# A nanobody against a DUF2283 domain

The target was a DUF2283 domain-containing protein from a Verrucomicrobiota bacterium. The site spanned several strands, their neighbouring loops and a helix near the C-terminus, mixing acidic side chains with hydrophobic patches.

Target sequence: MSSVKHMLFVRSSKPPIVEIDSESGGVYVRFSDKAVAKTIERQSDGPIITVDVDRQGEVVGIEGLCFTEFSLSQILRQASVRADRVDLSKARFRTAASAHAAAVA

Starting nanobody: QVQLVESGGGLVQPGRSLRLSCAASGYLPSNASRAWYRQAPGKQRELVASIYRSGYTKYADSVKGRFTISRDNGKNTVYLQMNSLKPEDTAVYYCNVLYIDYWGQGTQVTVSS

Predicted complex (target, then binder):
Amino acid sequence: MSSVKHMLFVRSSKPPIVEIDSESGGVYVRFSDKAVAKTIERQSDGPIITVDVDRQGEVVGIEGLCFTEFSLSQILRQASVRADRVDLSKARFRTAASAHAAAVA
Amino acid sequence: QVQLVESGGGLVQPGRSLRLSCAASGYLPSNASRAWYRQAPGKQRELVASIYRSGYTKYADSVKGRFTISRDNGKNTVYLQMNSLKPEDTAVYYCNVLYIDYWGQGTQVTVSS
């Protein structure tokens, strides 16, 4: 078990919130507000991908770095995450740099 | 609920060093992605340095080679080592938990002769 990558699952049907930090270049795809119990690194030859899971091992969110371009289905595939109950077309996108600049001003 | 407390700011002469700390209380994974931002009077807040879940780090061009972000395993604390300080580094420095929008109250750094 510990020596083999396993497919991880999103159990919620809620559309994810995709948070793009344009200043730092990170992307976080959030499926759940549950507490993170463990972070799993996925080895990739390009993007750096980590998966946060809750105490039940279900996906809370995915961090991606160094994408040249991305889609949610690409991120899920590279993270080895299934989100079969989620309508990805309803994902909400937020940019932290734009939101922070407005709040500070 | 997470609270962030910055410390280590102060008044220093140009060319000197400071080390900022940001301790988290409450629940936060020890490898949560963290960042330092700064805001000088009359300017927009800007990213200074970030450290990610994987350990990858990123720096603003203006601080590369002078500032180092790091974190302490097990203490839920992130640091900013600031060497060769310049008057242009004068600002309030804030730490932040990326993506979930937790911010500290800030610590003042003033670089003046």

Every structure here was a computer model, and effects on binding were predicted from those models, not measured. Residues are numbered sequentially along each chain, without an antibody numbering scheme. Mutations were always in the nanobody, and the contact partners named belong to the target. Each trial was compared with the parent sequence, the best design up to that point.

## The loops facing the target's strands

Trial 1 combined p.Ser33Tyr in CDR1 with p.Leu98His in CDR3. Ser33 hydrogen-bonded to target Glu63, while Leu98 grazed Asp21 and Ser24. The variant was predicted to bind far worse, and it could not be placed reliably on the target. Tyrosine may have been too long to reproduce serine's bond, though the histidine could also have contributed.

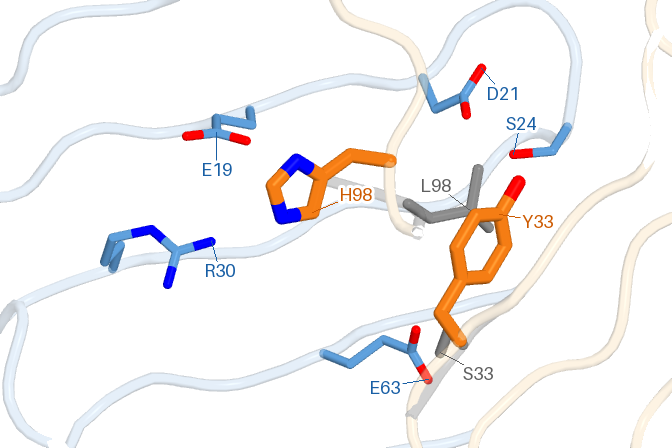
p.Ser33Tyr and p.Leu98His on the parent's pose near target Asp21, Ser24 and Glu63, with old side chains gray, new ones orange and target residues blue. Here and below, any dashes link polar atoms that lie close in one sampled model; some don't hold up in repeat predictions, and the text doesn't count them.

In trial 2, p.Tyr56Asn came with p.Tyr99Leu. Tyr56, in CDR2, rested against target Ile48, Leu65 and Cys66. Tyr99, in CDR3, lay across Glu19, Asp21, Gly26, Val27 and Tyr28, and both touched and hydrogen-bonded to Glu63. The modelled interface deteriorated sharply, leaving no dependable pose. Losing both rings probably removed too much contact surface.

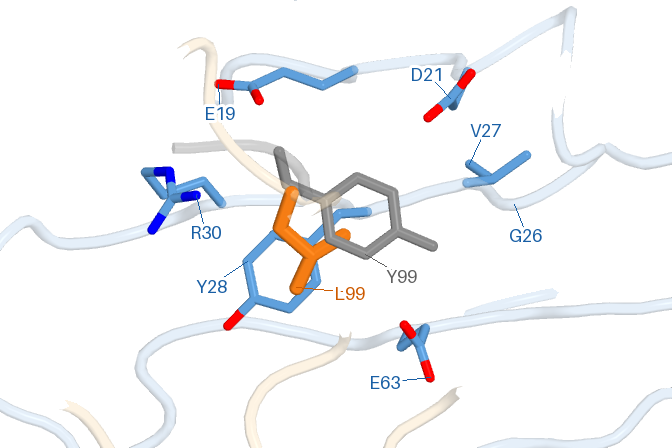
p.Tyr99Leu on the parent's pose, beside target Glu19, Tyr28 and Glu63.

Trial 3 paired p.Pro29Lys in CDR1 with p.Arg53Tyr in CDR2. Pro29 only brushed target Val36. Arg53 leaned on Tyr28, formed salt bridges with Asp52 and Glu63, and made a backbone hydrogen bond to Glu63. This design underperformed in silico and adopted a different pose. Lys29 formed a salt bridge with Glu19 and touched Asp21 and Ala96, while Tyr53 hydrogen-bonded to Glu19 and lay against Tyr28 and Glu63. These gains apparently did not replace arginine's charge pairing.

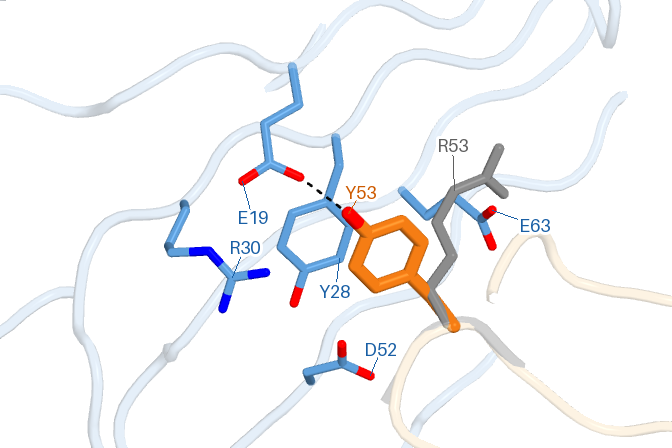
p.Arg53Tyr near target Glu19, Asp52 and Glu63, with the parent laid onto the new pose.

Trial 4 stayed within CDR2, with p.Ser50Glu and p.Tyr52Ile. Ser50 skimmed target Ser24, whereas Tyr52 bonded to the Ser24 backbone and sat against Ser24, Glu63 and Leu65. Predicted binding was much worse, with no trustworthy placement. Isoleucine may have covered this surface poorly, and glutamate brought negative charge toward an already acidic site.

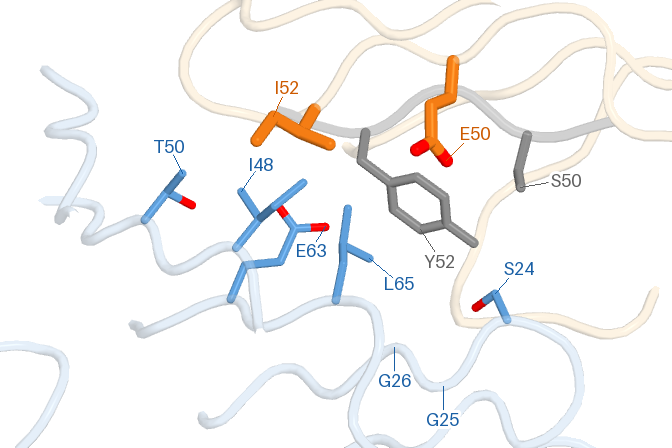
p.Ser50Glu and p.Tyr52Ile near target Ser24, Glu63 and Leu65.

Next, trial 5 introduced p.Arg53Glu and p.Ser54Tyr. Arg53 held the salt bridges to target Asp52 and Glu63, and Ser54 lightly touched Glu41, Ile48, Thr50 and Leu65. The pair underperformed badly in silico, and the pose was uncertain. Charge reversal likely turned attraction into repulsion, and the tyrosine may have lacked room.

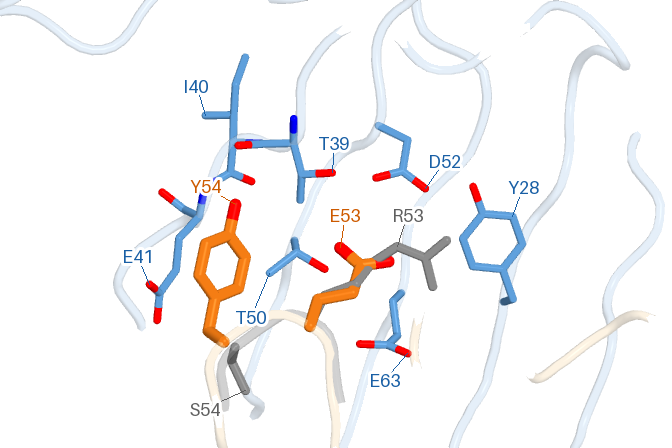
p.Arg53Glu and p.Ser54Tyr on the parent's pose, near target Glu41, Asp52 and Glu63.

Trial 6 joined p.Tyr27Arg in CDR1 to p.Tyr99Leu. Tyr27 had only glancing contact with target Ala35 and Val36, while Tyr99 lay broadly across the strands. A large deterioration of the modelled interface followed, without a credible pose. Leucine at 99 had now fared poorly with two different partners, perhaps because it offers neither a flat ring nor a hydroxyl.

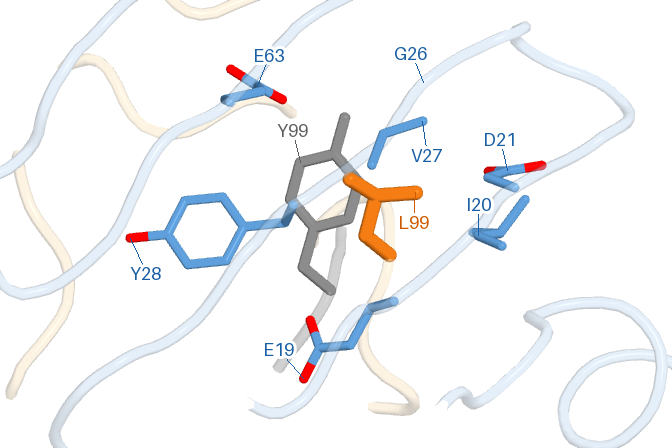
p.Tyr99Leu among target Asp21, Val27, Tyr28 and Glu63.

For trial 7, the mutations were p.Ser54Phe and p.Tyr56Ile. Both old residues met target Ile48 and Leu65, the serine faintly and the tyrosine closely. The design was predicted to bind far worse, and its position was unresolved. Both replacements were hydrophobic, so shape may have mattered more than hydrophobicity on this patch.

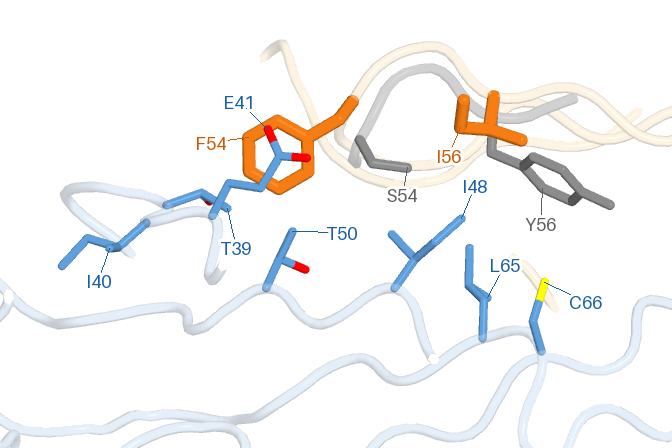
p.Ser54Phe and p.Tyr56Ile on the parent's pose, by target Ile48, Thr50 and Leu65.

## Around the target's acidic residues

Trial 8 brought together p.Pro29Trp and p.Tyr99His. Pro29 sat at the fringe by target Val36, and Tyr99 reached Glu63. In silico, the variant underperformed by a wide margin, with no reliable pose. Histidine kept a ring, but probably one too short to span the surface and reach the glutamate. The tryptophan's share was unknown.

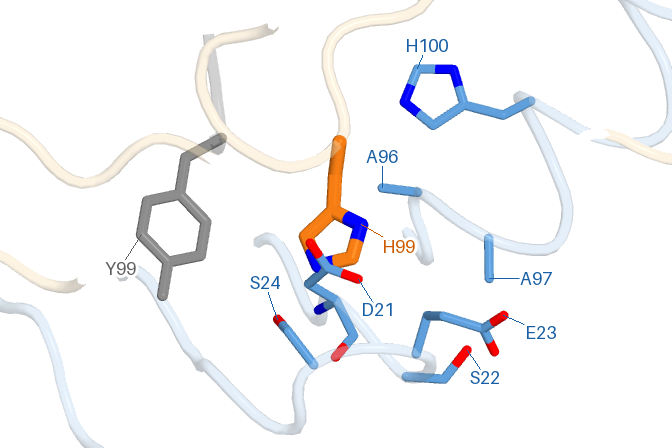
p.Tyr99His on the parent's pose, with target Asp21, Ser24 and Ala96.

Trial 9 tested p.Tyr52Trp with p.Tyr99Arg, replacing the tyrosines that hydrogen-bonded to target Ser24 and Glu63, respectively. The modelled interface deteriorated severely, and no convincing complex emerged. Despite the nearby acids, arginine may have been a poor substitute for a rigid ring, and tryptophan may have been too wide.

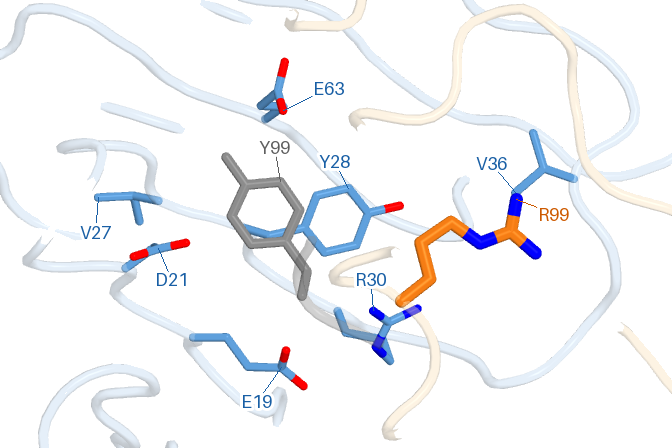
p.Tyr99Arg on the parent's pose, near target Glu19, Asp21 and Glu63.

Trial 10 made two fairly conservative mutations, p.Arg53Lys and p.Tyr99His. Both original residues engaged target Glu63. The result was predicted to bind much worse and could not be positioned with confidence. Lysine kept the charge without arginine's broad hydrogen-bonding group, but the histidine alone might have explained the decline.

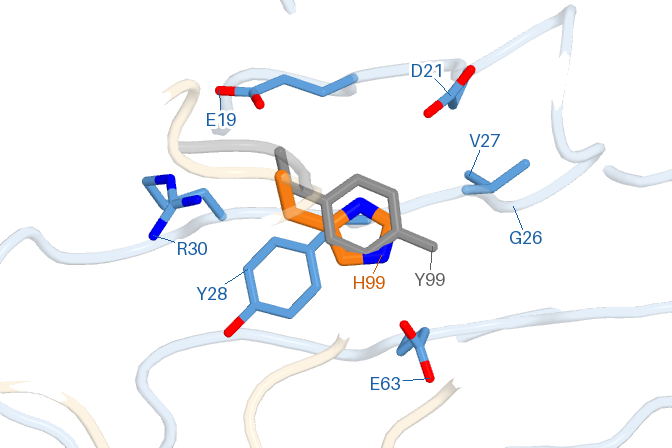
p.Tyr99His on the parent's pose, beside target Gly26, Tyr28 and Glu63.

With p.Ser50Phe and p.Leu98Glu, trial 11 changed two residues that grazed target Ser24, the leucine also skimming Asp21. It greatly underperformed the parent sequence in silico, leaving the pose in doubt. Light contact evidently did not guarantee freedom: phenylalanine may have crowded the loop, and glutamate may have repelled Asp21.

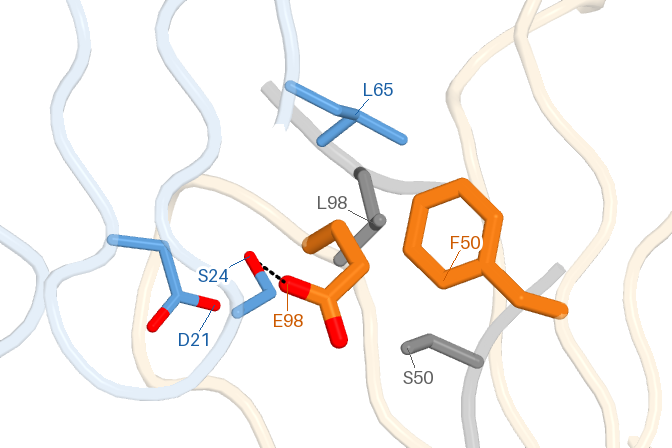
p.Ser50Phe and p.Leu98Glu near target Asp21, Ser24 and Leu65.

Trial 12 altered CDR3 through p.Tyr99Lys and p.Asp101Thr. Tyr99 covered the strands beside target Glu63, and Asp101 hydrogen-bonded to target His100. Predicted binding became far worse, again with no dependable placement. Both mutations made the loop more positive, which apparently could not make up for the lost ring and hydrogen bonds.

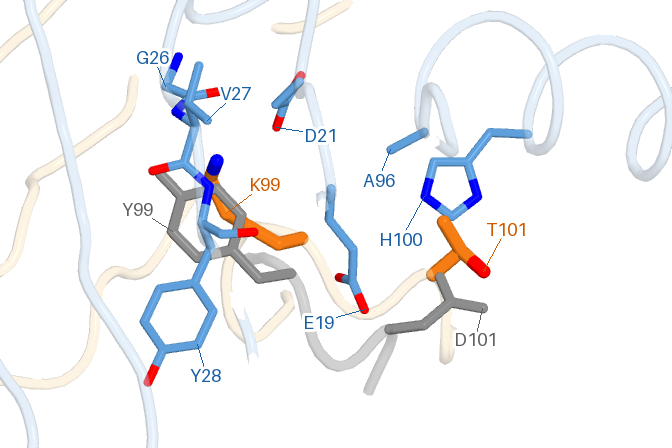
p.Tyr99Lys and p.Asp101Thr on the parent's pose, near target Asp21, Tyr28 and His100.

## The rim and the hydrophobic patch

Trial 13 placed p.Pro29Asp and p.Asn31Ser in CDR1, where the old residues just reached target Val36 and Thr39, respectively. The modelled interface improved, and this variant became the parent sequence. Asp29 settled more closely against Val36, while Ser31 still only grazed Thr39. Such modest contact changes did not explain the gain, though removing proline may have let the loop relax.

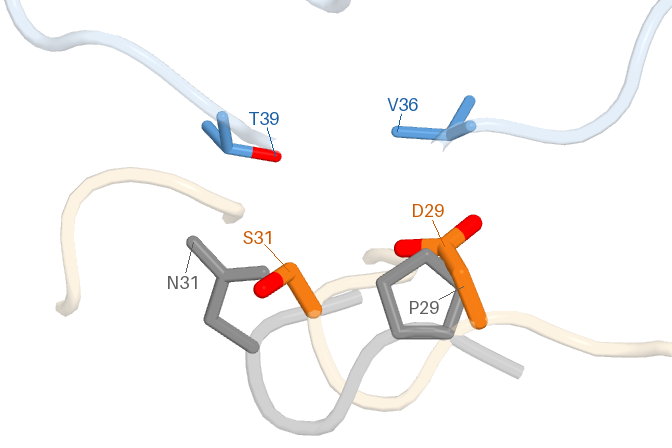
p.Pro29Asp and p.Asn31Ser beside target Val36 and Thr39.

Trial 14 added p.Ser54Leu and p.Leu98Tyr. In the new parent, Ser54 skimmed target Glu41, Ile48, Thr50, Glu63 and Leu65, and Leu98 rested on Ser24. The variant was predicted to bind far worse and had no reliable pose. Either larger side chain could have disturbed the fit of its neighbours.

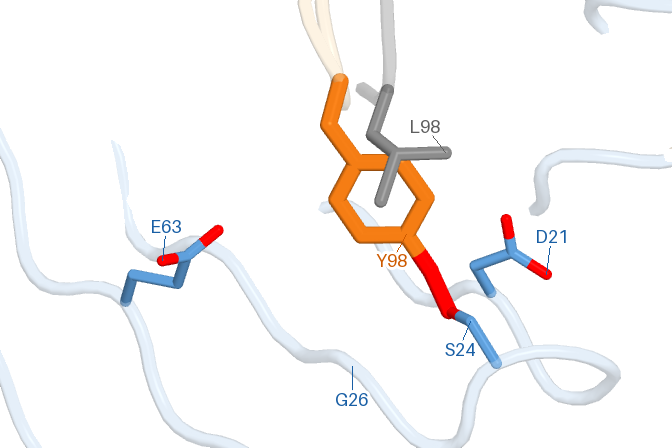
p.Leu98Tyr near target Asp21, Ser24 and Glu63.

In trial 15, p.Tyr56Trp accompanied p.Asp101Tyr. Tyr56 lay on target Ile48 and Leu65, while Asp101 now only brushed Ala97. This design outperformed its parent in silico, and both mutations were carried forward. Trp56 extended the contact to Cys66, and Tyr101 hydrogen-bonded to Asp21 while lying against Ala96 and Ala99. Added aromatic surface and one less negative charge plausibly helped, but neither mutation was tested alone.

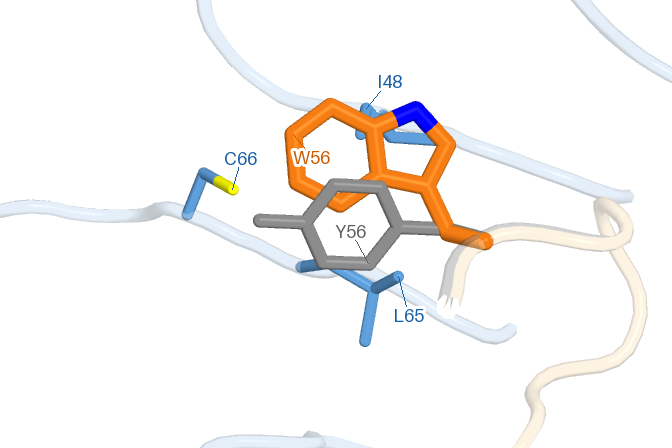
p.Tyr56Trp against target Ile48, Leu65 and Cys66.

Trial 16 combined p.Trp56Met with p.Ile100Gly. Trp56 covered target Ile48, Leu65 and Cys66, and Ile100, in CDR3, grazed Arg30. The modelled interface deteriorated greatly as the pose shifted. Met56 moved to Ala37 and Lys38, and Gly100 faintly touched Cys66. Arg53 lost a hydrogen bond to target Thr39, and Tyr101 lost its contacts with Asp21 and Ala96. Removing the ring may have unseated CDR2, while glycine may have loosened CDR3.

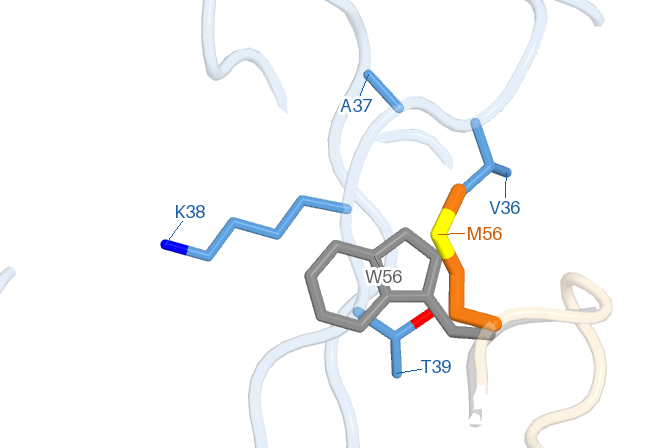
p.Trp56Met near target Ala37 and Lys38, with the parent laid onto the new pose.

Trial 17 paired p.Ser54Leu with p.Leu98Val. Ser54 lightly met the surface around target Glu41 and Thr50, and Leu98 skimmed Asp21 and Ser24. The variant underperformed heavily in silico. Leu54 pressed against Glu41 and Thr50, and Val98 against Asp21, but Arg53 lost its backbone hydrogen bond to target Glu63. Extra bulk at 54 may have nudged its neighbour out of place.

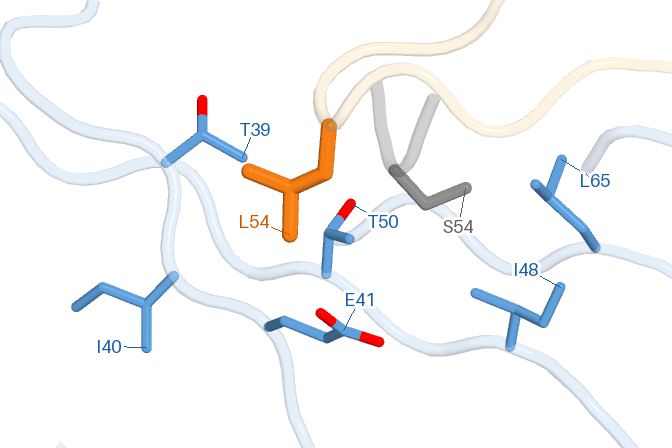
p.Ser54Leu beside target Glu41, Ile48 and Thr50.

Trial 18 turned to CDR3 with p.Leu98Pro and p.Tyr101Trp. Leu98 grazed target Asp21 and Ser24, while Tyr101 bonded to Asp21 and touched Ala96 and Ala99. The design was predicted to bind much worse, with an uncertain pose. Proline may have distorted the loop, and tryptophan may have fitted poorly beside the helix.

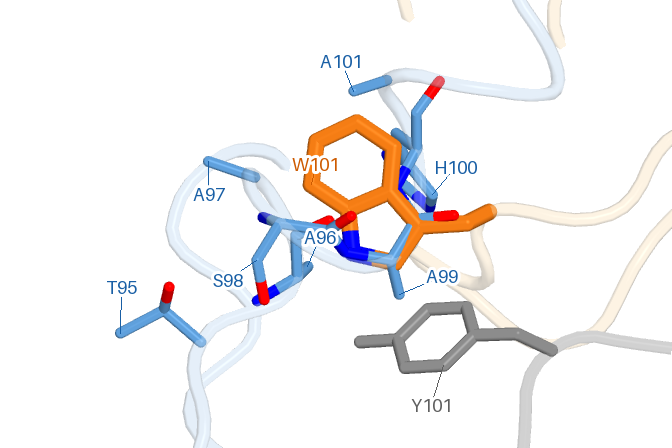
p.Tyr101Trp on the parent's pose, by target Ala96, Ser98 and Ala99.

Trial 19 combined p.Tyr52Phe with the reversion p.Trp56Tyr. Tyr52 bonded to the backbone of target Ser24 and touched Ser24, Glu63 and Leu65, while Trp56 covered Ile48, Leu65 and Cys66. The variant was predicted to bind better, and both mutations were kept. Phe52 retained the packing without the hydrogen bond, and Tyr56 touched Ile48 and Leu65. Fewer contacts did not explain the gain, but they suggested that the hydroxyl at 52 was dispensable.

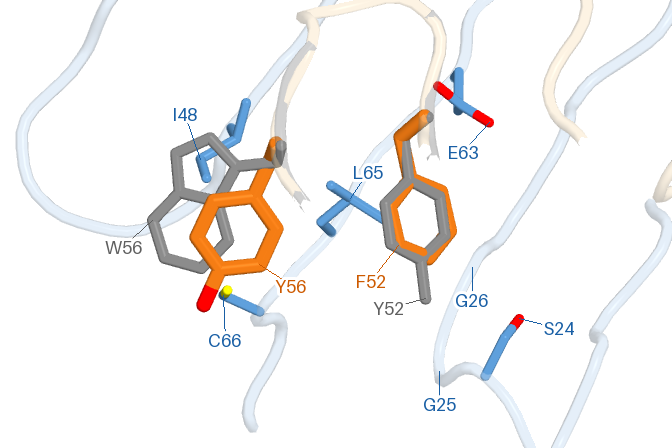
p.Tyr52Phe and p.Trp56Tyr near target Ser24, Ile48, Glu63 and Leu65.

## The whole interface

The design from trial 19 was the best overall, carrying p.Pro29Asp, p.Asn31Ser, p.Tyr52Phe and p.Asp101Tyr. It far outperformed the starting nanobody in silico, with a confidently modelled interface.

Final nanobody: QVQLVESGGGLVQPGRSLRLSCAASGYLDSSASRAWYRQAPGKQRELVASIFRSGYTKYADSVKGRFTISRDNGKNTVYLQMNSLKPEDTAVYYCNVLYIYYWGQGTQVTVSS

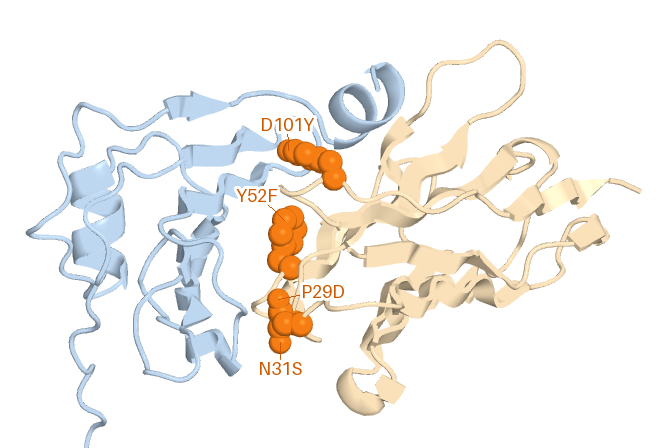
The final complex, with the target pale blue, the nanobody pale orange and side chains differing from the start as orange spheres.

Because mutations came in pairs, preferences at individual positions remained inferences. The predictions favored a core built around target Glu63: a small hydrogen-bonding serine at nanobody position 33, tyrosine at 99 lying across the strands, and arginine at 53, which also formed a salt bridge with target Asp52. They favored phenylalanine or tyrosine at 52 and an aromatic ring at 56 over target Ile48 and Leu65. Nanobody Tyr37, Leu47 and Lys58 supported the interface at the target's Glu23 and Ser24 loop.

At the rim, the predictions favored Asp29 with Ser31, and tyrosine at 101, which ended up beside Trp103 against target Ser98. They argued against replacing Tyr99 or Arg53, putting non-aromatic residues at 52 or 56, enlarging Ser50 or Ser54, and changing Leu98, however slight the contacts of those last three appeared.